Student: What is the target?

Tutor: A probable oligoribonuclease from the melanogaster group of fruit flies, possibly just one domain. The site spans strand residues, neighbouring helices and a loop.

Student: The target sequence is: MSTDIVWIDMDNSGSDPETDLILNFACFITDKDGNIKSVGPYFAINHPEEKFYKSGSFQMSVARELGVLDRCRNSSVKPEQAEDLMLNYLKNNVPRKACPIAGPFIHIDRVFIKKHMPSVDDYLNHDFVHLINFPNASLAMILFFNEKC

The starting binder, a nanobody, is: QVKLEESGGGSVQTGGSLRLTCAASGRTISTHVVGWFRQAPGKEREFVSGISHDGGSTGYADSVKGRFTISRDNAKNTVDLQMNSLKPEDTAIYYCAAGYVDSPSQLERFAAYWGQGTQVTVSS

This is the structural model for those sequences.
Amino acid sequence: MSTDIVWIDMDNSGSDPETDLILNFACFITDKDGNIKSVGPYFAINHPEEKFYKSGSFQMSVARELGVLDRCRNSSVKPEQAEDLMLNYLKNNVPRKACPIAGPFIHIDRVFIKKHMPSVDDYLNHDFVHLINFPNASLAMILFFNEKC
Amino acid sequence: QVKLEESGGGSVQTGGSLRLTCAASGRTISTHVVGWFRQAPGKEREFVSGISHDGGSTGYADSVKGRFTISRDNAKNTVDLQMNSLKPEDTAIYYCAAGYVDSPSQLERFAAYWGQGTQVTVSS
């Protein structure tokens, strides 16, 4: 059993994993004390343009204003590649199903992963880590993920 | 595990050429953005060049544009930097980096793997 923690955050086009998109990913790995062991994925996903116009959500309005959609349009990462990038990172750095996951909205993000990245969902442990128990990791997470936007 | 190893460094006269190779072992880097960075003594490490996972997008620092060419061979699991018209200011340790990112500009902060570096020395 590993004590390492997989940290994940994303921006989504809305709150419905069945109809909304994952717009970008950030991921890194820490030990149990919150010290960064591996810097992981940081990418936006280049979705077909028409998919951006199907949502009028608040999340899309914020993503547009913060430049997330411009990052998506300029990204070299296509939707079909995004799952493989995440899976390859995890396979290179953590054992299968060994590490709990954490993140600011991890319960919601996990549902998007299950829908859109089923191989990543299958590789990850089912356990979640509560952020309140890792104050040093919470600071590193804030600094790391704030650069995502 | 992915391990990056740089080769091809050495000493050359001004105007000369060198070809650096970044070889990955363990697993393929065909899904990674790969870039070259350099650090001269007493200076900050700086971006030199980068290439997207499929080679379709490349980037260069202004100081090397037109003189350096980055390329990749995913079958050999390598990325090369052809350095032409070398100048004394190109003297540095050159590092290869690979990351799960969407552009070379993100490698400095978000690279997952760094090589150990290879010395390039350009004399007058």

How should I read the results?

Tutor: Every structure and binding effect here is computed, not measured. Numbering is sequential along each chain, with no antibody scheme. Mutations are always in the binder, and each round is compared with the reference, the best design so far.

Student: Would H53→S + Y100→F disrupt binding? In CDR2, H53 touches target S76 and hydrogen-bonds to Q81. In CDR3, Y100 lies against target P41, L85, N88 and Y89, hydrogen-bonds to N92, and pairs backbones with Y42.

Tutor: Yes, predicted binding is badly disrupted, with no reliable placement. Both mutations remove a hydrogen-bonding group, which may matter, but their effects can't be separated.

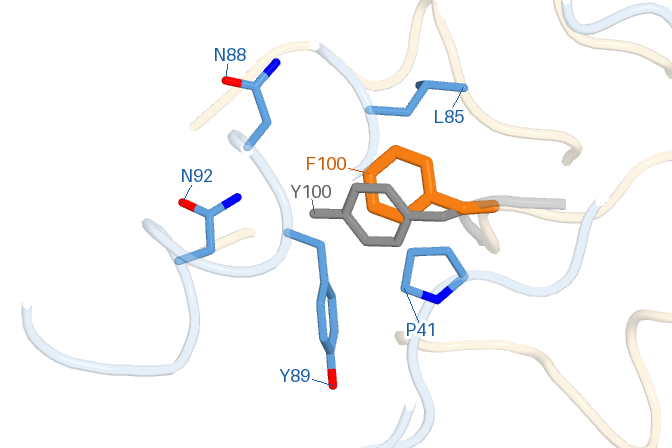
Y100→F near target P41, L85, Y89 and N92, with the old side chain gray, the new orange and target residues blue. Dashes in these pictures mark polar contacts in a single prediction; a bond that most other predictions lack is treated as absent in the text.

Student: Does D102→E + Q106→N, both in CDR3, improve affinity? D102 touches target F43 and S75, hydrogen-bonds to A44 and S76, and forms a salt bridge with R71. Q106 rests on target Y42.

Tutor: No, predicted affinity is far poorer, and the binder's position is uncertain. Glutamate keeps the charge, but its extra length may misalign the hydrogen bonds; the shorter asparagine could also contribute.

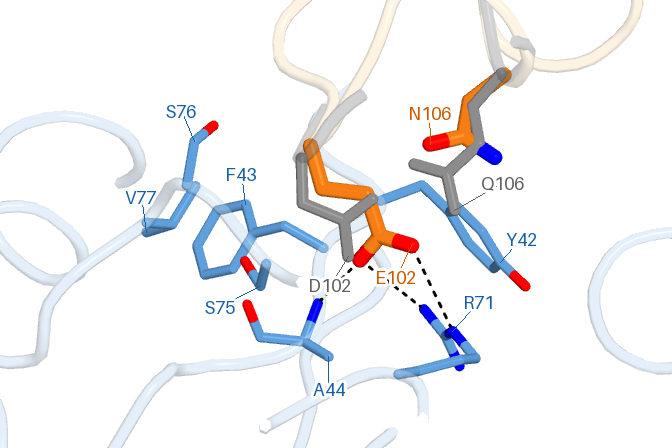
D102→E + Q106→N near target Y42, A44, R71 and S76.

Student: How does T31→G + Y100→R alter recognition? T31, in CDR1, grazes target L85 and N88, which Y100 also contacts.

Tutor: Predicted recognition worsens greatly, leaving no dependable complex. Arginine probably suits the largely hydrophobic patch poorly, and glycine may loosen CDR1.

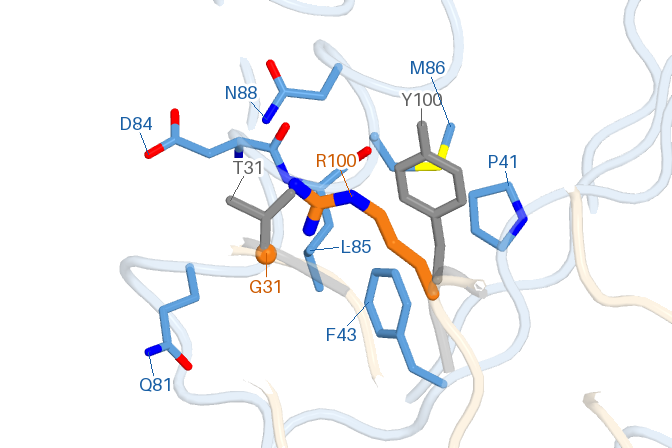
T31→G + Y100→R overlaid on the reference pose, near target P41, L85 and N88.

Student: Can Y100→L + F110→L out-bind the reference? Y100 covers target P41, L85 and Y89, while F110, in CDR3, sits against V39, Y42 and F144.

Tutor: No, it is predicted to fall far short, without a credible docking. Leucine is hydrophobic, but may not replace the broad faces of these rings.

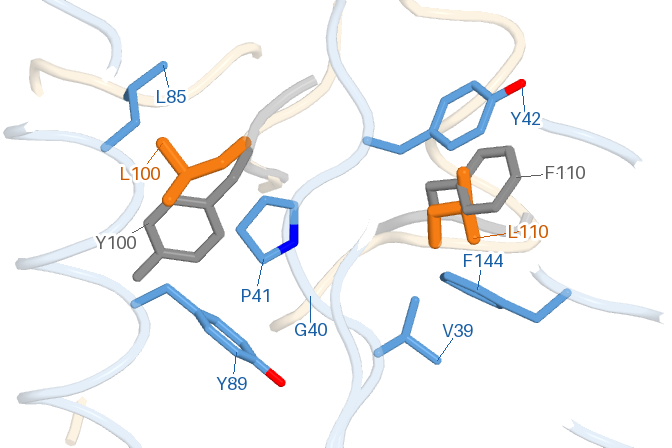
Y100→L + F110→L overlaid on the reference pose, near target V39, P41, Y42 and Y89.

Student: Would S52→R + F110→L disrupt binding? S52, in CDR2, just brushes target S76, and F110 has its V39, Y42 and F144 contacts.

Tutor: Yes, severely in the prediction, and no trustworthy arrangement emerges. The recurrence of F110→L casts suspicion on losing that ring, though a bulky arginine could also crowd the target loop.

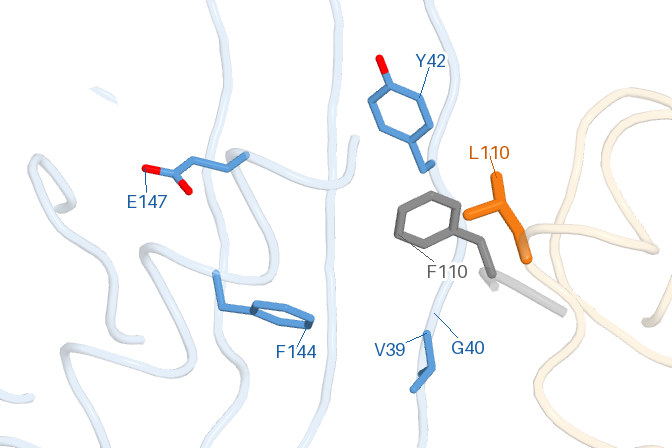
F110→L near target V39, Y42 and F144.

Student: Does V101→I + Q106→Y give better affinity? Both CDR3 residues lean on target Y42.

Tutor: No, predicted affinity is about equal, so the reference stays. Both replacements still contact Y42, suggesting room for larger side chains. Binder D102 gains a hydrogen bond to target S75 but loses its backbone pairing with S76, and binder H53 loses its bond to Q81.

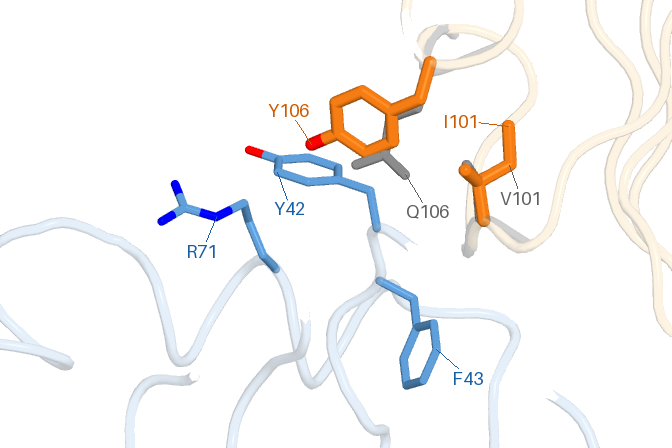
V101→I + Q106→Y near target Y42, F43 and R71.

Student: How does Y100→W + A111→S alter recognition? Y100 lies between target P41 and the helix carrying L85; A111, in CDR3, skims V39.

Tutor: Modelled recognition is much worse, with the placement unresolved. Tryptophan may be too bulky, and it lacks tyrosine's hydroxyl, although the serine's share is unknown.

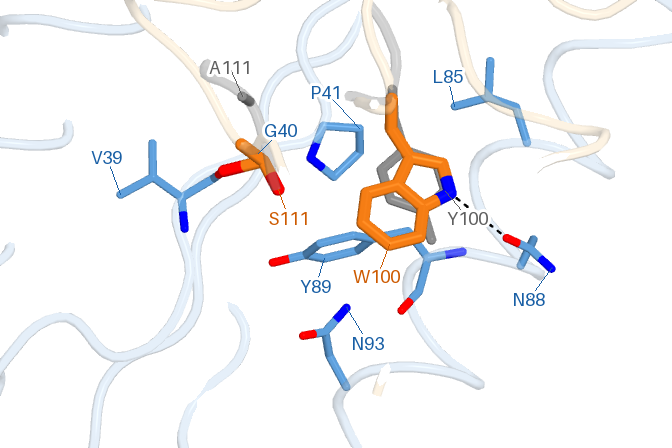
Y100→W + A111→S near target V39, P41, L85 and Y89.

Student: Can D102→I + F110→M out-bind the reference? D102 bonds to target A44, R71 and S76, and F110 meets V39, Y42 and F144.

Tutor: No, it falls well short in the prediction, which finds no convincing fit. Isoleucine cannot make aspartate's side-chain bonds and methionine has no ring; either loss might be responsible.

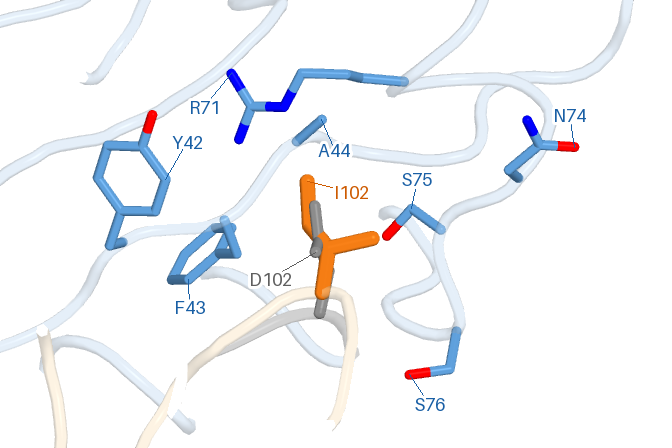
D102→I overlaid on the reference pose, near target A44, R71 and S76.

Student: Would F110→Y + A112→V disrupt binding? F110 contacts target V39, Y42 and F144, whereas A112, also in CDR3, only grazes V39.

Tutor: No, predicted binding looks undisturbed, and the reference stays. Y110 keeps target V39 and Y42 but loses F144, while V112 reaches G40 and Y89. Binder V101 slips off Y42. Gains and losses may cancel, and a different aromatic ring seems acceptable at 110.

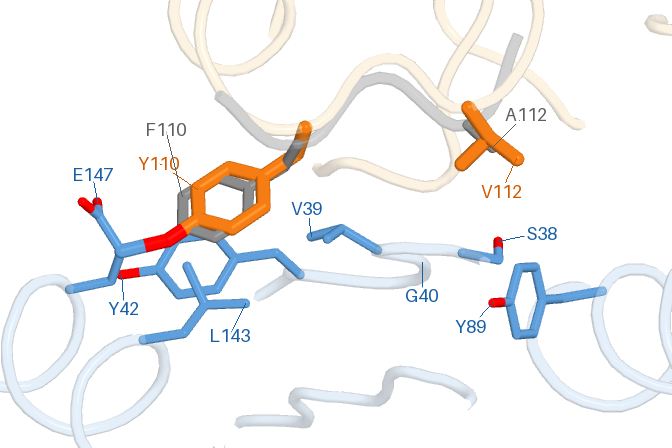
F110→Y + A112→V near target V39, G40, Y42 and Y89.

Student: Does Y100→V + D102→N give better affinity? Y100 spans target P41 to N92, and D102 bonds to A44, R71 and S76.

Tutor: No, computed affinity is far poorer, with no settled binding mode. Valine offers much less surface and asparagine drops the charge, so both are plausible causes.

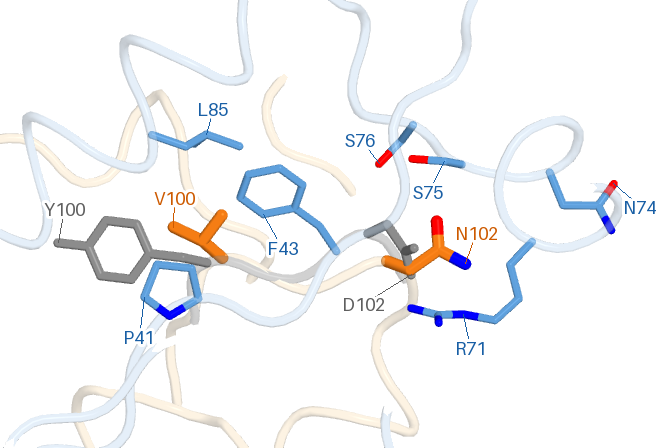
Y100→V + D102→N overlaid on the reference pose, near target P41, R71, S76 and L85.

Student: How does Q106→L + A112→T alter recognition? Q106 rests on target Y42, and A112 has only a faint contact with V39.

Tutor: Predicted recognition improves greatly, making this the new reference. L106 stays on target Y42. T112 nestles against V39 and Y89 and hydrogen-bonds to the V39 backbone. Binder Y113 switches its hydrogen bond from target N92 to N93. Threonine resembles the valine tried earlier but adds a hydroxyl, which may help; leucine may also suit the Y42 ring. Neither is tested alone.

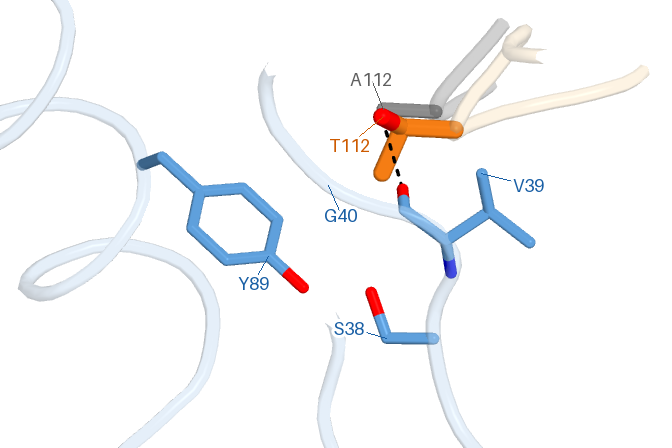
A112→T near target V39, G40 and Y89.

Student: Can T31→I + H53→R out-bind this reference? Here T31 lightly touches target L85 and N88, and H53 only skims S76 and Q81.

Tutor: Yes, it is predicted to, and both mutations carry forward. I31 sits firmly against target L85 and N88, and R53 hydrogen-bonds to Q81, although binder Y100 loses its bond to N92. Greater hydrophobic bulk at 31 and longer polar reach at 53 probably close gaps.

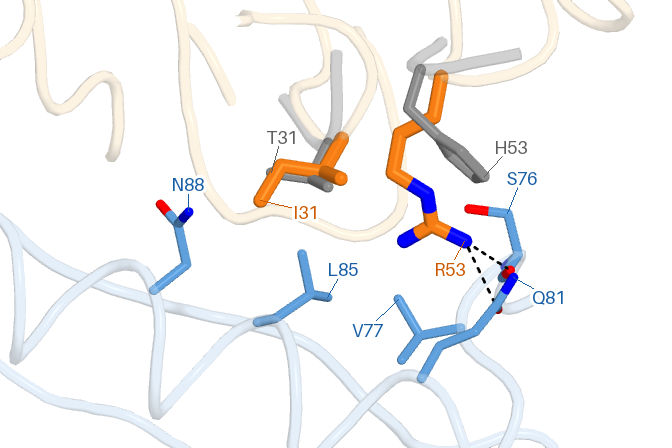
T31→I + H53→R near target S76, Q81, L85 and N88.

Student: Would Y100→D + V101→I disrupt binding? Y100 keeps its packing and backbone pairing, and now hydrogen-bonds to target N88. V101 brushes target Y42, F43 and V77.

Tutor: Yes, predicted binding is heavily disrupted, and the placement is unreliable. Since V101→I appeared earlier without harm overall, the likelier cause is replacing the ring with a small charged group on a hydrophobic patch.

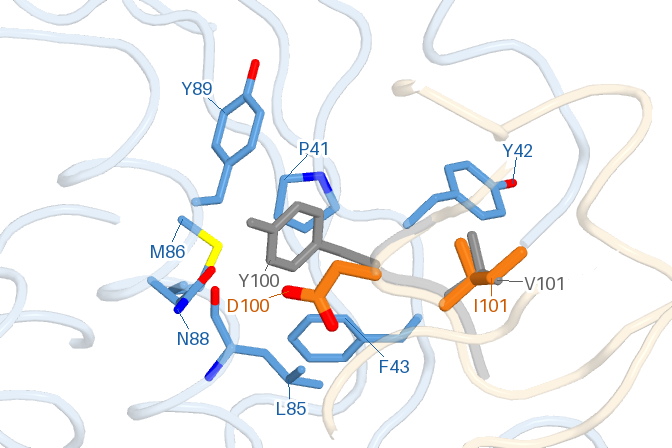
Y100→D + V101→I overlaid on the reference pose, near target P41, Y42, L85 and Y89.

Student: Does Y100→F + R109→N give better affinity? Y100 has that bond to target N88, and R109, in CDR3, lies against target E147.

Tutor: No, predicted affinity is far poorer. F100 keeps target P41, L85, Y89 and the Y42 backbone pairing, but loses N88. N109 only grazes V39 and E147, while binder R27 gains packing against target N92. The missing hydroxyl may matter, but the change at 109 prevents a firm verdict.

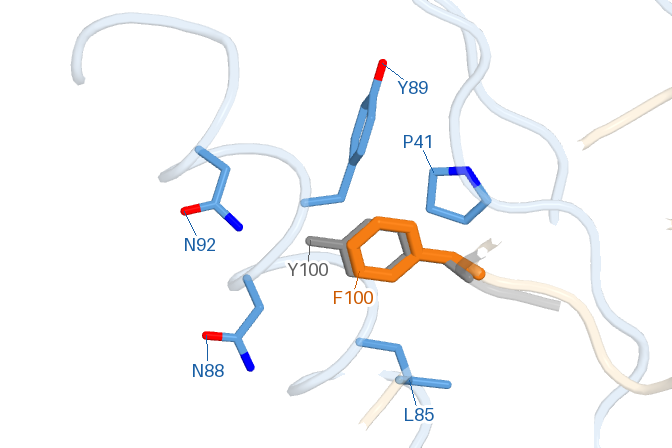
Y100→F near target P41, L85, N88 and Y89.

Student: How does R27→V + R109→D alter recognition? R27, in CDR1, hydrogen-bonds to target N92, and R109 contacts E147.

Tutor: Predicted recognition improves, and this becomes the reference. V27 just skims target N88 and N92, D109 skims V39, and binder V101 regains its packing on Y42. These contacts don't readily explain the gain. Arginine does appear dispensable at 109, which points further toward Y100→F as the previous round's problem.

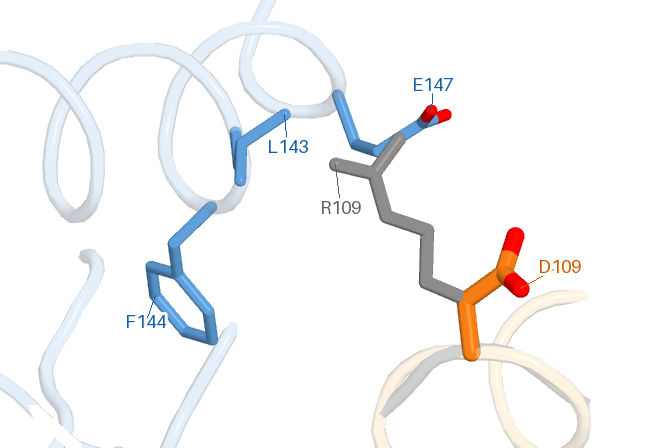
R109→D near target L143, F144 and E147.

Student: Which design comes out best overall?

Tutor: That one, carrying R27→V + T31→I + H53→R + Q106→L + R109→D + A112→T. It is predicted to bind far better than the start, with a confidently modelled interface.

Its sequence is: QVKLEESGGGSVQTGGSLRLTCAASGVTISIHVVGWFRQAPGKEREFVSGISRDGGSTGYADSVKGRFTISRDNAKNTVDLQMNSLKPEDTAIYYCAAGYVDSPSLLEDFATYWGQGTQVTVSS

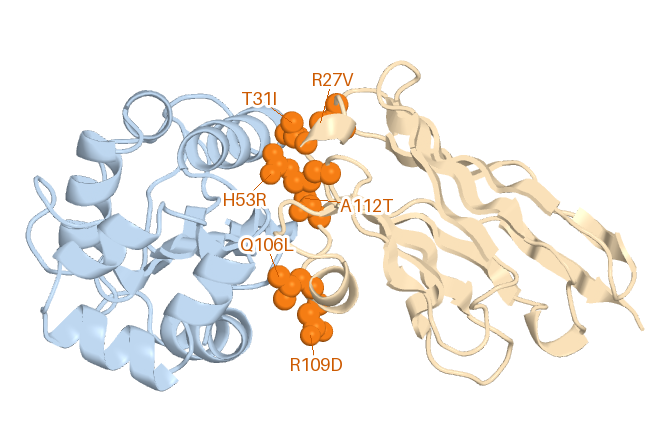
The whole final complex, with the target pale blue, the binder pale orange and side chains differing from the start as orange spheres.

Student: So what does this target want from a binder?

Tutor: The predictions favor an interface carried by CDR3. Binder Y100 covers target P41, L85 and Y89, hydrogen-bonds to N88 and pairs backbones with Y42. D102 supplies a short polar side chain for A44 and S75, though its R71 salt bridge is absent from the final model. Position 110 seems to need an aromatic ring against V39 and Y42.

Around that core, they favor hydrophobic residues at binder 101 and 106 against target Y42, and at 31 against L85. Threonine at 112 both packs and bonds to V39, and Y113 bonds to N93. Arginine at 53 reaches Q81 or, in the final model, the S76 backbone.

They discourage replacing Y100 or D102, even conservatively, or removing the ring at 110. Every such variant is predicted to bind far worse, though all mutations come in pairs, so individual roles remain inferences.